Researcher: The target is a type II toxin-antitoxin system RelE/ParE family toxin from Rhodobacterales.

Target sequence: MKLHLKPRARADLLAIRAWGEDTWGPQRSREFLEGLIEAIERLLEFPHLGRARPAFFPGLRSIRYRGYVIFYIPEADRIEVIAVLHERRNQAALDFASRVEES

Starting nanobody, numbered sequentially: QVQLQESGGGLVQAGGSLRLSCTASGRVDSILFMGWFRQAPGKEREFVATVFWRFGFTDYADSVKGRFTISRDNAKNTVYLQMNSLKPEDTAVYYCAARPKDQFGRNFAGYYWGQGTQVTVSS

Backbone model:
């Protein structure tokens, strides 16, 4: 099984790293990013670990990591990571459909 | 349980290019990422670039963005650092690093390290 980050999910991770650099410094920001990515990688072993989120998009699921929510879709041969958002951000359903359609 | 072997360092003029390689052996299936750090004389070891092993997410220090490119060859358990537009400030010992999965690492405590390869950029 493979992992795929949608383009804006990749951008989400870079933004989290940049915010963490400003807040904690570069080393602690990298450590946070490492743990976040490790949490994403557990979805390869446990594709249905997350909570179902059909109101946002059919097949969408989410897990939490330390104040962030990782949105993903498990497919037969891959995990599609759609978004990584702070838990207090607005989670509009239209944004998910647009992200799923990206290559 | 992971051994790292670097190569590709050397002396180069400013504006030149070098390509570093690092090959991992041992229990490589337990690695979260591989990457490069560097240490100039009298300075602390600093982050340069990483690539996450399973899905290829890459990250760079701001000082090298646009000039350095990290890549991986999964078949050879090897990462590369292509260093272009080199500056004298890039002079350092470059260390390959690997972080194992399920490790609470602070700073560099849980990383495997190579022996380092010297990069010298002359003006």
């Amino acid at each position: 099984m493979k992992l795929h980050l949608k383009p804006r999910a990749r951008a989400d991770l870079l933004a989290i790293r940049a915010w963490g650099e400003d807040t904690w410094g570069p080393q602690r920001s990298r450590e946070f990013l490492e743990g976040l990515i490790e949490a994403i990688e557990r979805l390869l072993e446990f594709p249905h670990l997350g909570r179902a989120r059909p109101a946002f998009f059919p097949g969408l699921r989410s897990i939490r990591y330390r104040g962030y929510v990782i949105f993903y879709i498990p497919e037969a041969d891959r995990i599609e990571v759609i978004a990584v958002l702070h838990e207090r951000r607005n989670q509009a359903a239209l944004d998910f459909a647009s992200r799923v359609e990206e290559s | 349980q992971v051994q790292l072997q670097e190569s590709g360092g050397g002396l180069v003029q400013a504006g030149g290019s070098l390509r570093l390689s690092c090959t991992a052996s041992g229990r490589v299936d337990s690695i979260l990422f591989m990457g490069w750090f560097r240490q100039a004389p009298g300075k602390e070891r600093e982050f340069v670039a990483t690539v996450f092993w399973r899905f290829g997410f890459t990250d760079y220090a701001d000082s090298v963005k646009g000039r350095f490119t990290i890549s991986r060859d999964n078949a050879k358990n090897t990462v590369y650092l292509q260093m272009n537009s080199l500056k004298p400030e890039d002079t350092a010992v470059y260390y390959c690093a690997a972080r194992p999965k399920d490790q609470f690492g602070r700073n560099f405590a849980g990383y495997y390290w190579g022996q380092g390869t010297q990069v010298t950029v002359s003006s």

Modeller: All structures and binding outcomes here are predictions from modelled complexes, not measurements.

Researcher: Would R54F hurt the binder's grip on the target?

Modeller: Yes, predicted binding falls sharply. Arg54, in the binder's CDR2 loop, rests against the target's Glu41, and the mutant has no reliable pose. A flexible, positive side chain probably suits that acidic neighbour better than an aromatic ring.

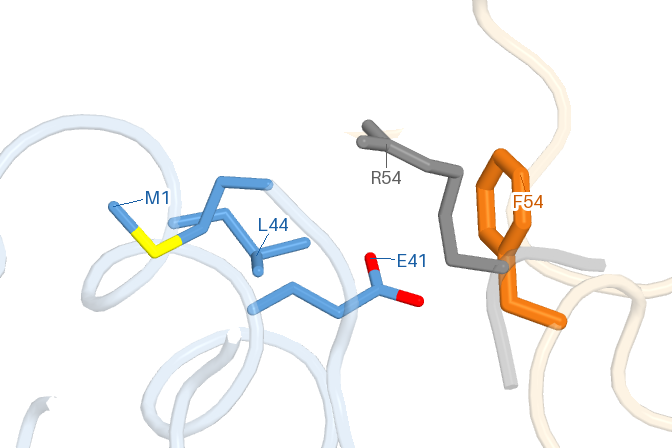
R54F near the target's Met1, Glu41 and Leu44, with the old side chain gray, the new one orange and target residues blue. In every panel, a dashed line is a polar contact in that particular model; the discussion ignores those that don't recur across predictions.

Researcher: How does F57I look for binding?

Modeller: Poor; predicted binding deteriorates. Phe57 in CDR2 spreads across the target's Leu5, Arg10, Leu13, Leu14 and Ile37, and the isoleucine design cannot be placed with confidence. In this sequence context, the smaller side chain may leave that largely hydrophobic patch underfilled.

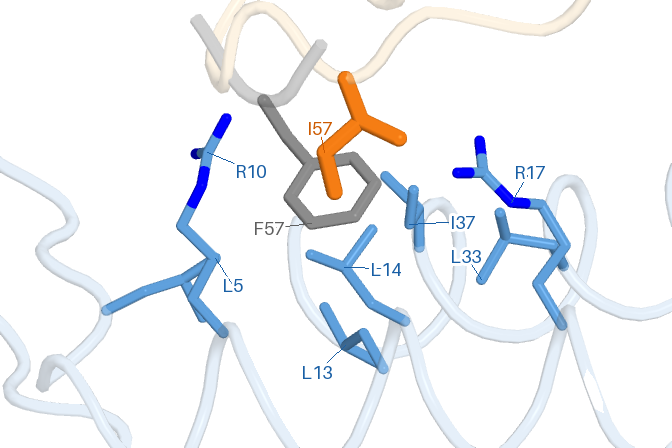
F57I with the target's Leu5, Arg10, Leu13, Leu14 and Ile37.

Researcher: Can F55Y/R106A be regarded as beneficial?

Modeller: No, it is predicted to be highly detrimental, with no dependable pose. Phe55 in CDR2 nestles against the target's Leu3, Leu5, Ile37 and Glu41, while Arg106 in CDR3 only grazes target Glu31. The tyrosine is the likelier cause, though this pair cannot establish that.

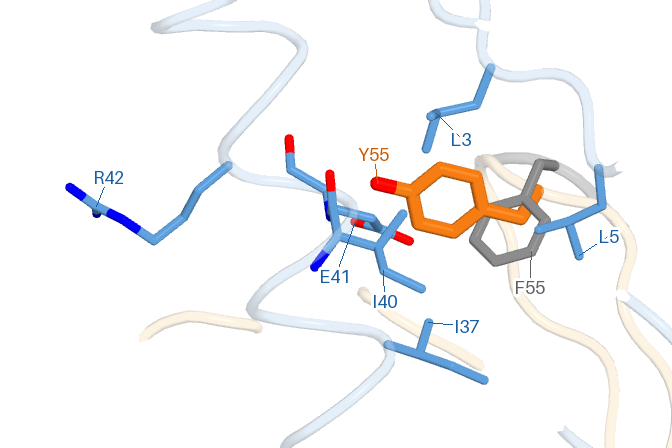
F55Y laid onto the earlier pose, near the target's Leu3, Leu5, Ile37 and Glu41.

Researcher: Does L32N/F57Q strengthen binding?

Modeller: No, predicted binding gets much weaker, and the pose is uncertain. Leu32 in CDR1 lies against the target's Glu34 and Glu38, and Phe57 covers the patch around target Leu13. Polar amides probably replace that packing poorly, but their effects cannot be separated.

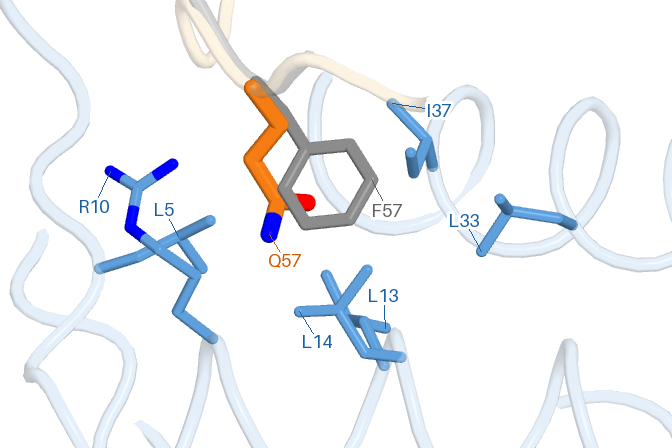
F57Q laid onto the earlier pose, near the target's Leu5, Leu13, Leu14 and Ile37.

Researcher: Suppose F55Y were introduced alone. What would happen?

Modeller: Binding would probably weaken greatly, again without a credible pose, so the tyrosine does harm even without R106A. Its hydroxyl adds length and polarity beside the target's Leu3, Leu5 and Ile37, where there may be little room for either.

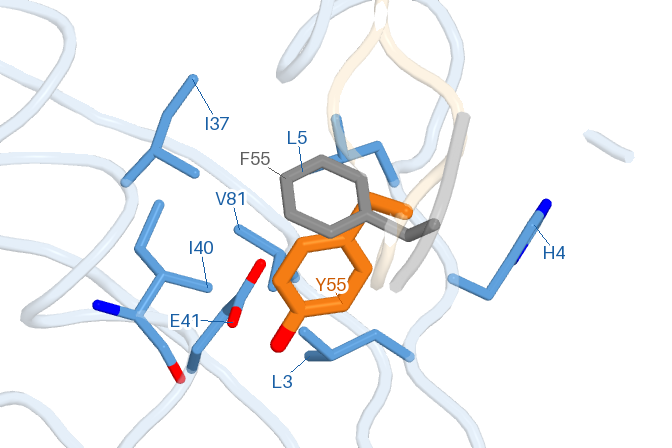
F55Y laid onto the earlier pose, beside the target's Leu3, Leu5, Ile37 and Ile40.

Researcher: Would F55V/R99K hurt the binder's grip?

Modeller: No, it is predicted to improve it, and this design becomes the current lead. Val55 reaches the same target residues as phenylalanine with less bulk. In CDR3, Lys99 keeps arginine's salt bridge to target Glu34 but gives up the one to Glu38.

The binder's Arg54 now hydrogen-bonds to the target's Met1 backbone and touches Leu44, while its Phe57 reaches target Leu33. The loop may sit more snugly, though neither mutation can be credited alone.

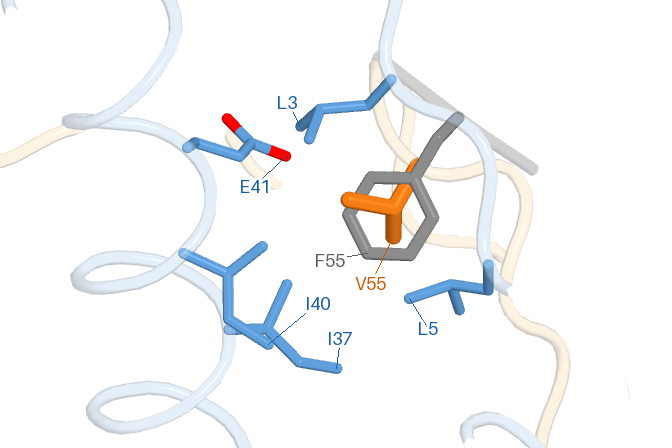
F55V with the target's Leu3, Leu5, Ile37 and Glu41.

Researcher: How does F52I look on the current lead?

Modeller: Very poor; predicted binding drops steeply. Phe52 in CDR2 presses on the target's Glu34 and Ile37, and isoleucine yields no trustworthy pose. It is still hydrophobic, so the ring's broad, flat shape is probably what matters.

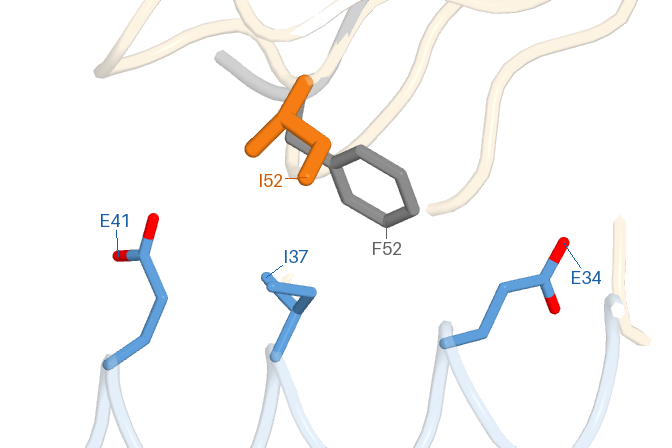
F52I with the target's Glu34, Ile37 and Glu41.

Researcher: Can R54S be regarded as beneficial?

Modeller: No, it is predicted to be detrimental. Serine still touches the target's Glu41, but loses arginine's hydrogen bond to the Met1 backbone and its contact with Leu44. It appears too short for the job, and it lacks the charge.

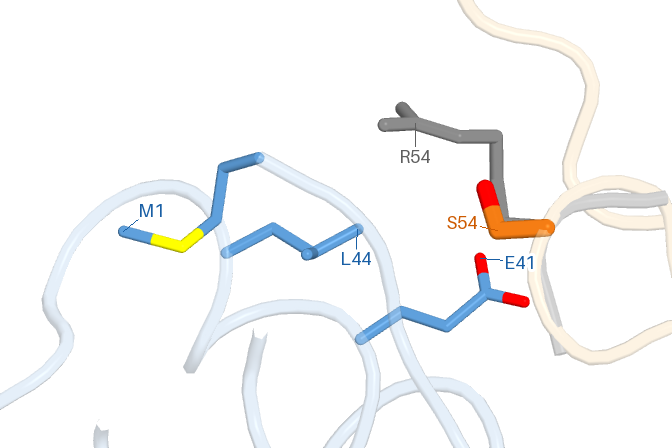
R54S with the target's Met1, Glu41 and Leu44.

Researcher: Does D59A strengthen binding?

Modeller: No, predicted binding gets far weaker. Asp59 in CDR2 lies against the target's Arg17 and forms a salt bridge with it. Alanine cannot pair with that charge, and the design has no convincing pose, suggesting that the bridge anchors the loop.

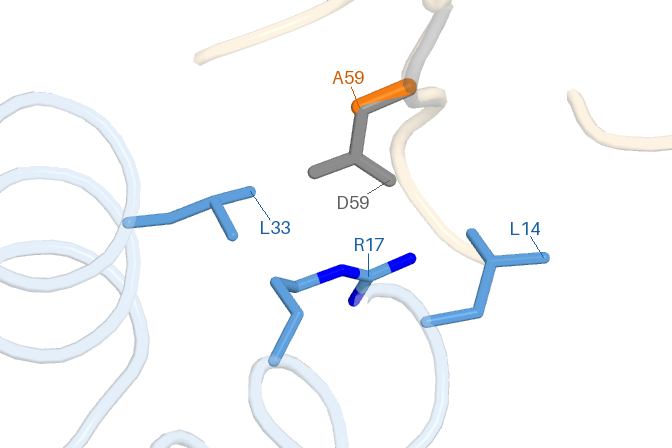
D59A laid onto the earlier pose, near the target's Leu14, Arg17 and Leu33.

Researcher: Suppose L32K were introduced. What would happen?

Modeller: Binding would probably weaken. Lysine gains a salt bridge to target Glu38 but loses leucine's contact with Glu34. Elsewhere, the binder's Arg54, Lys101 and Asp102 lose their polar links to the target's Met1, Glu41 and Glu38, respectively. The new charge pair seems to cost more than it brings.

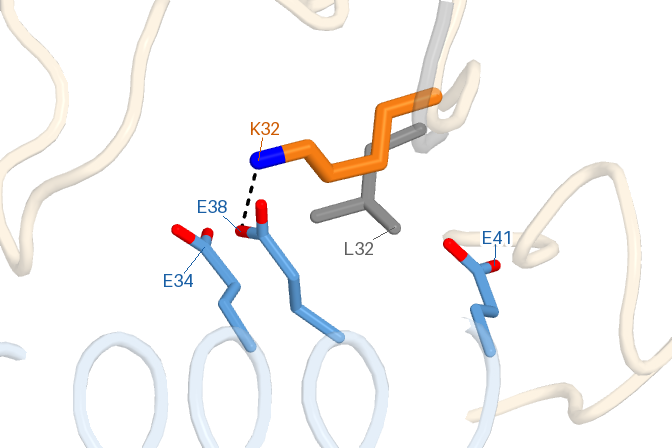
L32K with the target's Glu34, Glu38 and Glu41.

Researcher: Would F108G hurt the binder's grip?

Modeller: No, predicted binding holds steady. Phe108 in CDR3 touches the target's Gly35, whereas glycine makes no lasting contact, so the ring seems to contribute little. The current lead stays unchanged.

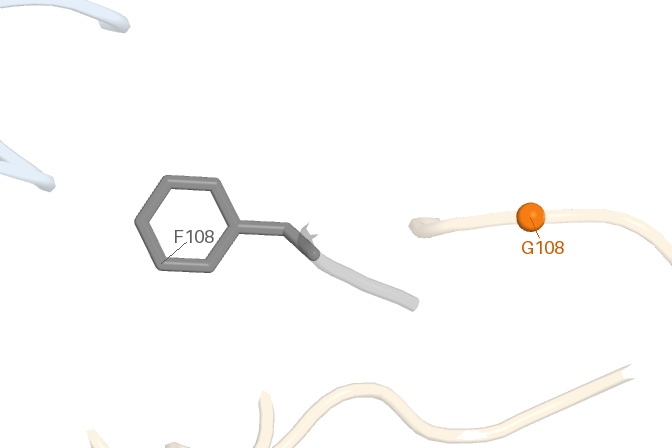
F108G with the old binder laid onto the new pose, and no target residue close enough to draw.

Researcher: How does V55W look for binding?

Modeller: Very poor; predicted binding deteriorates badly. Tryptophan keeps valine's contacts with the target's Leu3, Leu5 and Ile37, reaches Leu13 and Ile40, and hydrogen-bonds to Arg10 and Glu41. However, the binder's Leu32 leaves target Glu34, and Arg54 trades its Met1 bond for a Glu41 salt bridge. The contacts don't explain so large a drop, though crowding would fit the tyrosine result too.

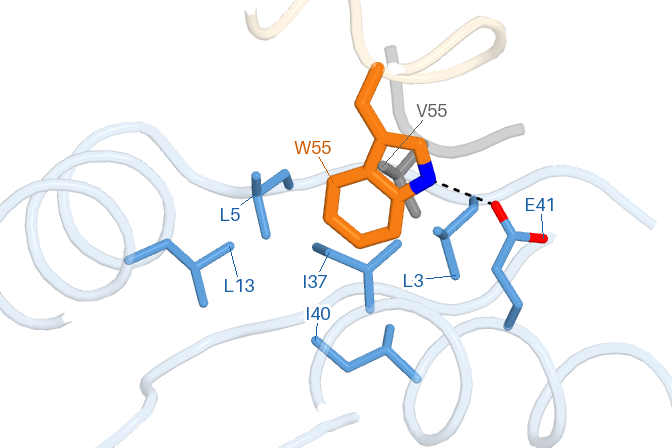
V55W with the target's Leu3, Leu5, Leu13, Ile37, Ile40 and Glu41.

Researcher: Can F57I be regarded as beneficial now that F55V/R99K is present?

Modeller: Yes, it is predicted to help, and it joins the current lead. Ile57 keeps only target Leu13 from phenylalanine's broad footprint, but its neighbours adjust. The binder's Phe52 reaches target Leu33, and the Val55 backbone hydrogen-bonds to target Arg10. Arg54 leaves the target's Met1 and Leu44 and forms a salt bridge with Glu41, while binder Leu32 slips off Glu34.

The same mutation is unfavourable in the starting design, so context matters. Perhaps smaller side chains at both 55 and 57 let CDR2 settle differently.

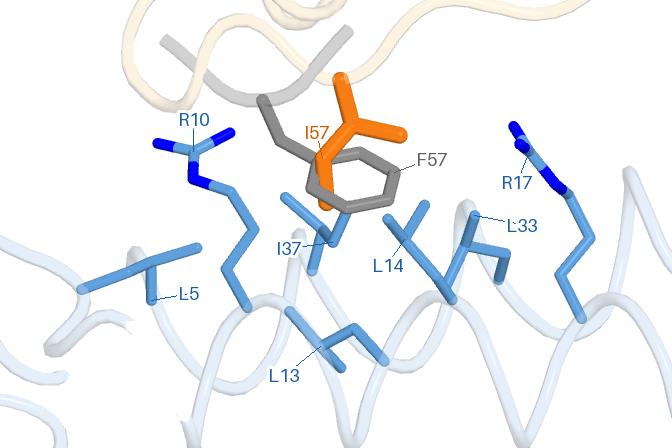
F57I with the target's Arg10, Leu13, Leu14, Leu33 and Ile37.

Researcher: Does R54S strengthen binding in this background?

Modeller: No, predicted binding gets much weaker. Serine hydrogen-bonds to target Glu41 in place of arginine's salt bridge. The binder's Lys99 also loses its bridge to Glu34, and Lys101 stops leaning on Glu41. Arginine's charge may matter more now that it pairs directly with the target.

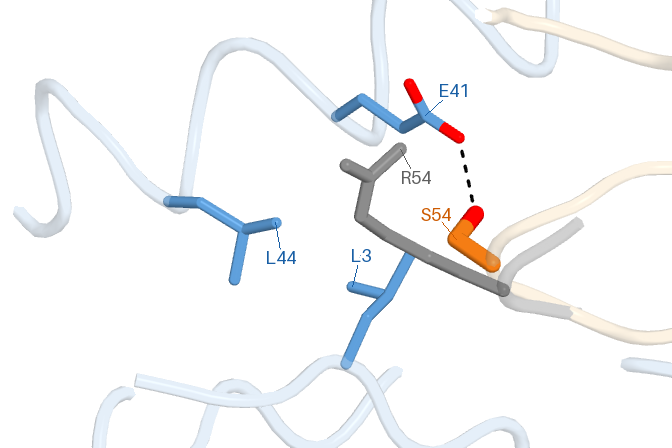
R54S with the target's Leu3, Glu41 and Leu44.

Researcher: Suppose I57W/Y111H were introduced. What would happen?

Modeller: Binding would probably weaken greatly. Trp57 extends beyond target Leu13 to Arg10, Leu14, Leu33 and Ile37, but the recently gained links from binder Phe52, Arg54 and Val55 to target Leu33, Glu41 and Arg10 are disrupted. In CDR3, Tyr111 only brushes target Glu34, and histidine has no stable contact. The bulky ring may unseat CDR2, although either mutation could contribute.

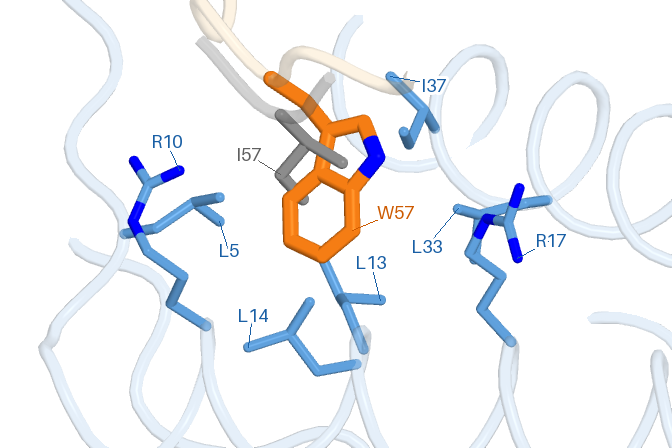
I57W with the target's Arg10, Leu13, Leu14, Leu33 and Ile37.

Researcher: Would K101S hurt the binder's grip?

Modeller: No, predicted binding stays about level, and the current lead stands. This CDR3 position swaps a salt bridge with target Glu41 for a hydrogen bond to Glu38. Binder Leu32 gains target Ile37, while Lys99 loses its Glu34 bridge. The gains and losses may roughly cancel.

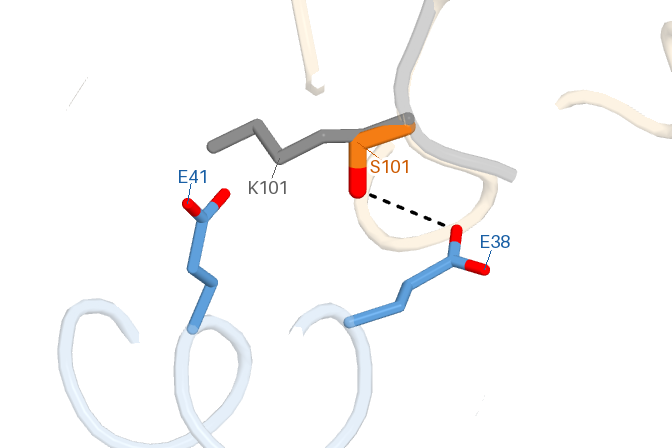
K101S with the target's Glu38 and Glu41.

Researcher: How does F33V look for binding?

Modeller: Promising; predicted binding improves, and the mutation enters the current lead. Val33 in CDR1 touches target Glu34 just as phenylalanine does. Around it, binder Leu32 gains the target's Glu34 and Ile37, and Tyr111 hydrogen-bonds to Glu34. Binder Asp59 loses a salt bridge to target Arg30, but Asp102 escapes a like-charge approach to Glu38. Removing bulk probably lets the neighbours fit more closely against the helix.

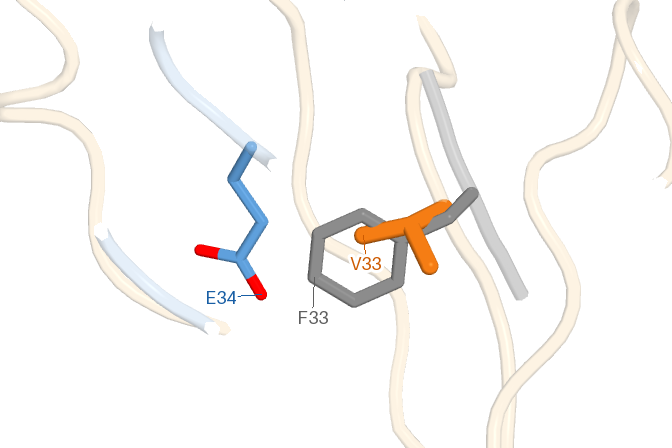
F33V with the target's Glu34.

Researcher: Can L32W be regarded as beneficial?

Modeller: No, it is predicted to be strongly detrimental. Leucine spans the target's Glu34, Ile37, Glu38 and Glu41, whereas tryptophan keeps only Glu34 and Ile37. The binder's Val33, Asp59 and Lys101 also lose packing, despite new contacts from Asp59 to target Arg30 and Phe104 to Glu38. The large ring probably fits this helix face poorly.

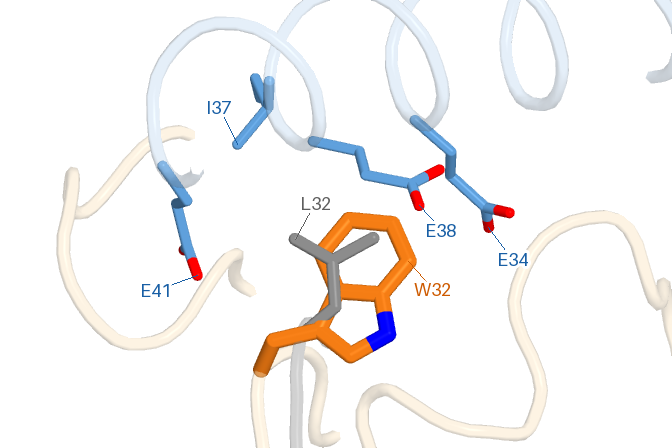
L32W with the target's Glu34, Ile37, Glu38 and Glu41.

Researcher: Does K101S strengthen binding with Val33 in place?

Modeller: No, predicted binding stays about the same, so lysine remains. Serine gives up target Glu41, salt bridge included, but still touches Glu38 and adds a hydrogen bond to it. Binder Arg54 also reaches target Leu44. Either polar partner seems adequate here.

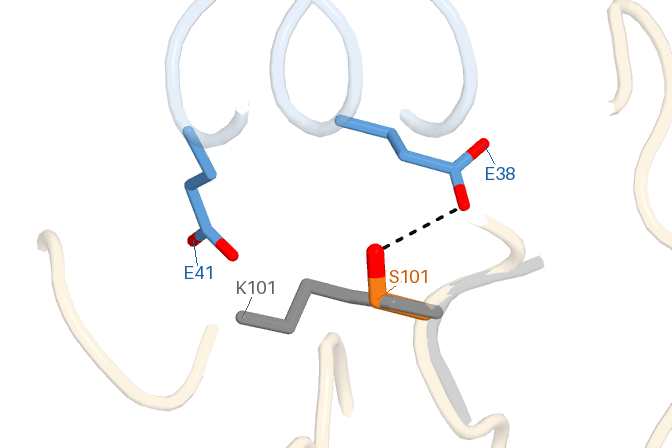
K101S with the target's Glu38 and Glu41.

Researcher: Which design is best overall?

Modeller: The one carrying F33V/F55V/F57I/R99K. It is predicted to bind far better than the start, with a confidently modelled interface.

Its sequence is: QVQLQESGGGLVQAGGSLRLSCTASGRVDSILVMGWFRQAPGKEREFVATVFWRVGITDYADSVKGRFTISRDNAKNTVYLQMNSLKPEDTAVYYCAAKPKDQFGRNFAGYYWGQGTQVTVSS

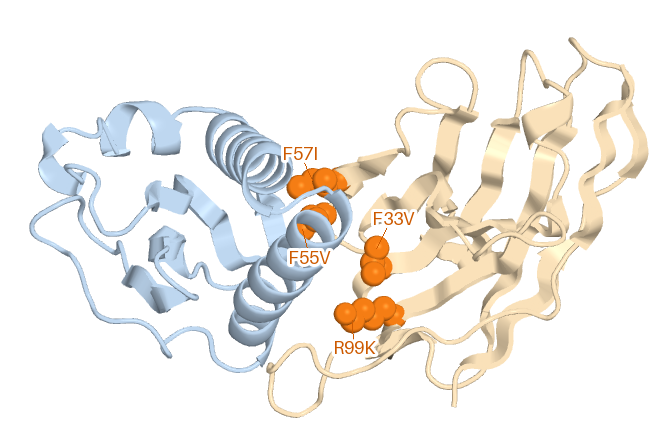
The final complex, with the target pale blue, the binder pale orange and side chains that differ from the start as orange spheres.

Researcher: What does this target want from a binder?

Modeller: The predictions favour a close hydrophobic fit flanked by matching charges. In CDR2, that means aromatic Phe52 against the target's Leu33, Glu34 and Ile37, compact Val55 against Leu3, Leu5 and Ile37, and Ile57 against Leu13, the last favoured only with F55V/R99K present. Positive Arg54 pairs with target Glu41, and negative Asp59 with target Arg17.

Along the target's acidic helix, they favour leucine at binder position 32 and a small valine at 33, with Lys99 and Tyr111 meeting target Glu34. Binder positions 101 and 108 appear tolerant.

They argue against tryptophan at binder position 32 or 55, tyrosine at 55, lysine at 32, losing the ring at 52, and removing the charge at 54 or 59. Polar or very bulky residues at 57 also look risky, though that evidence comes only from paired mutations.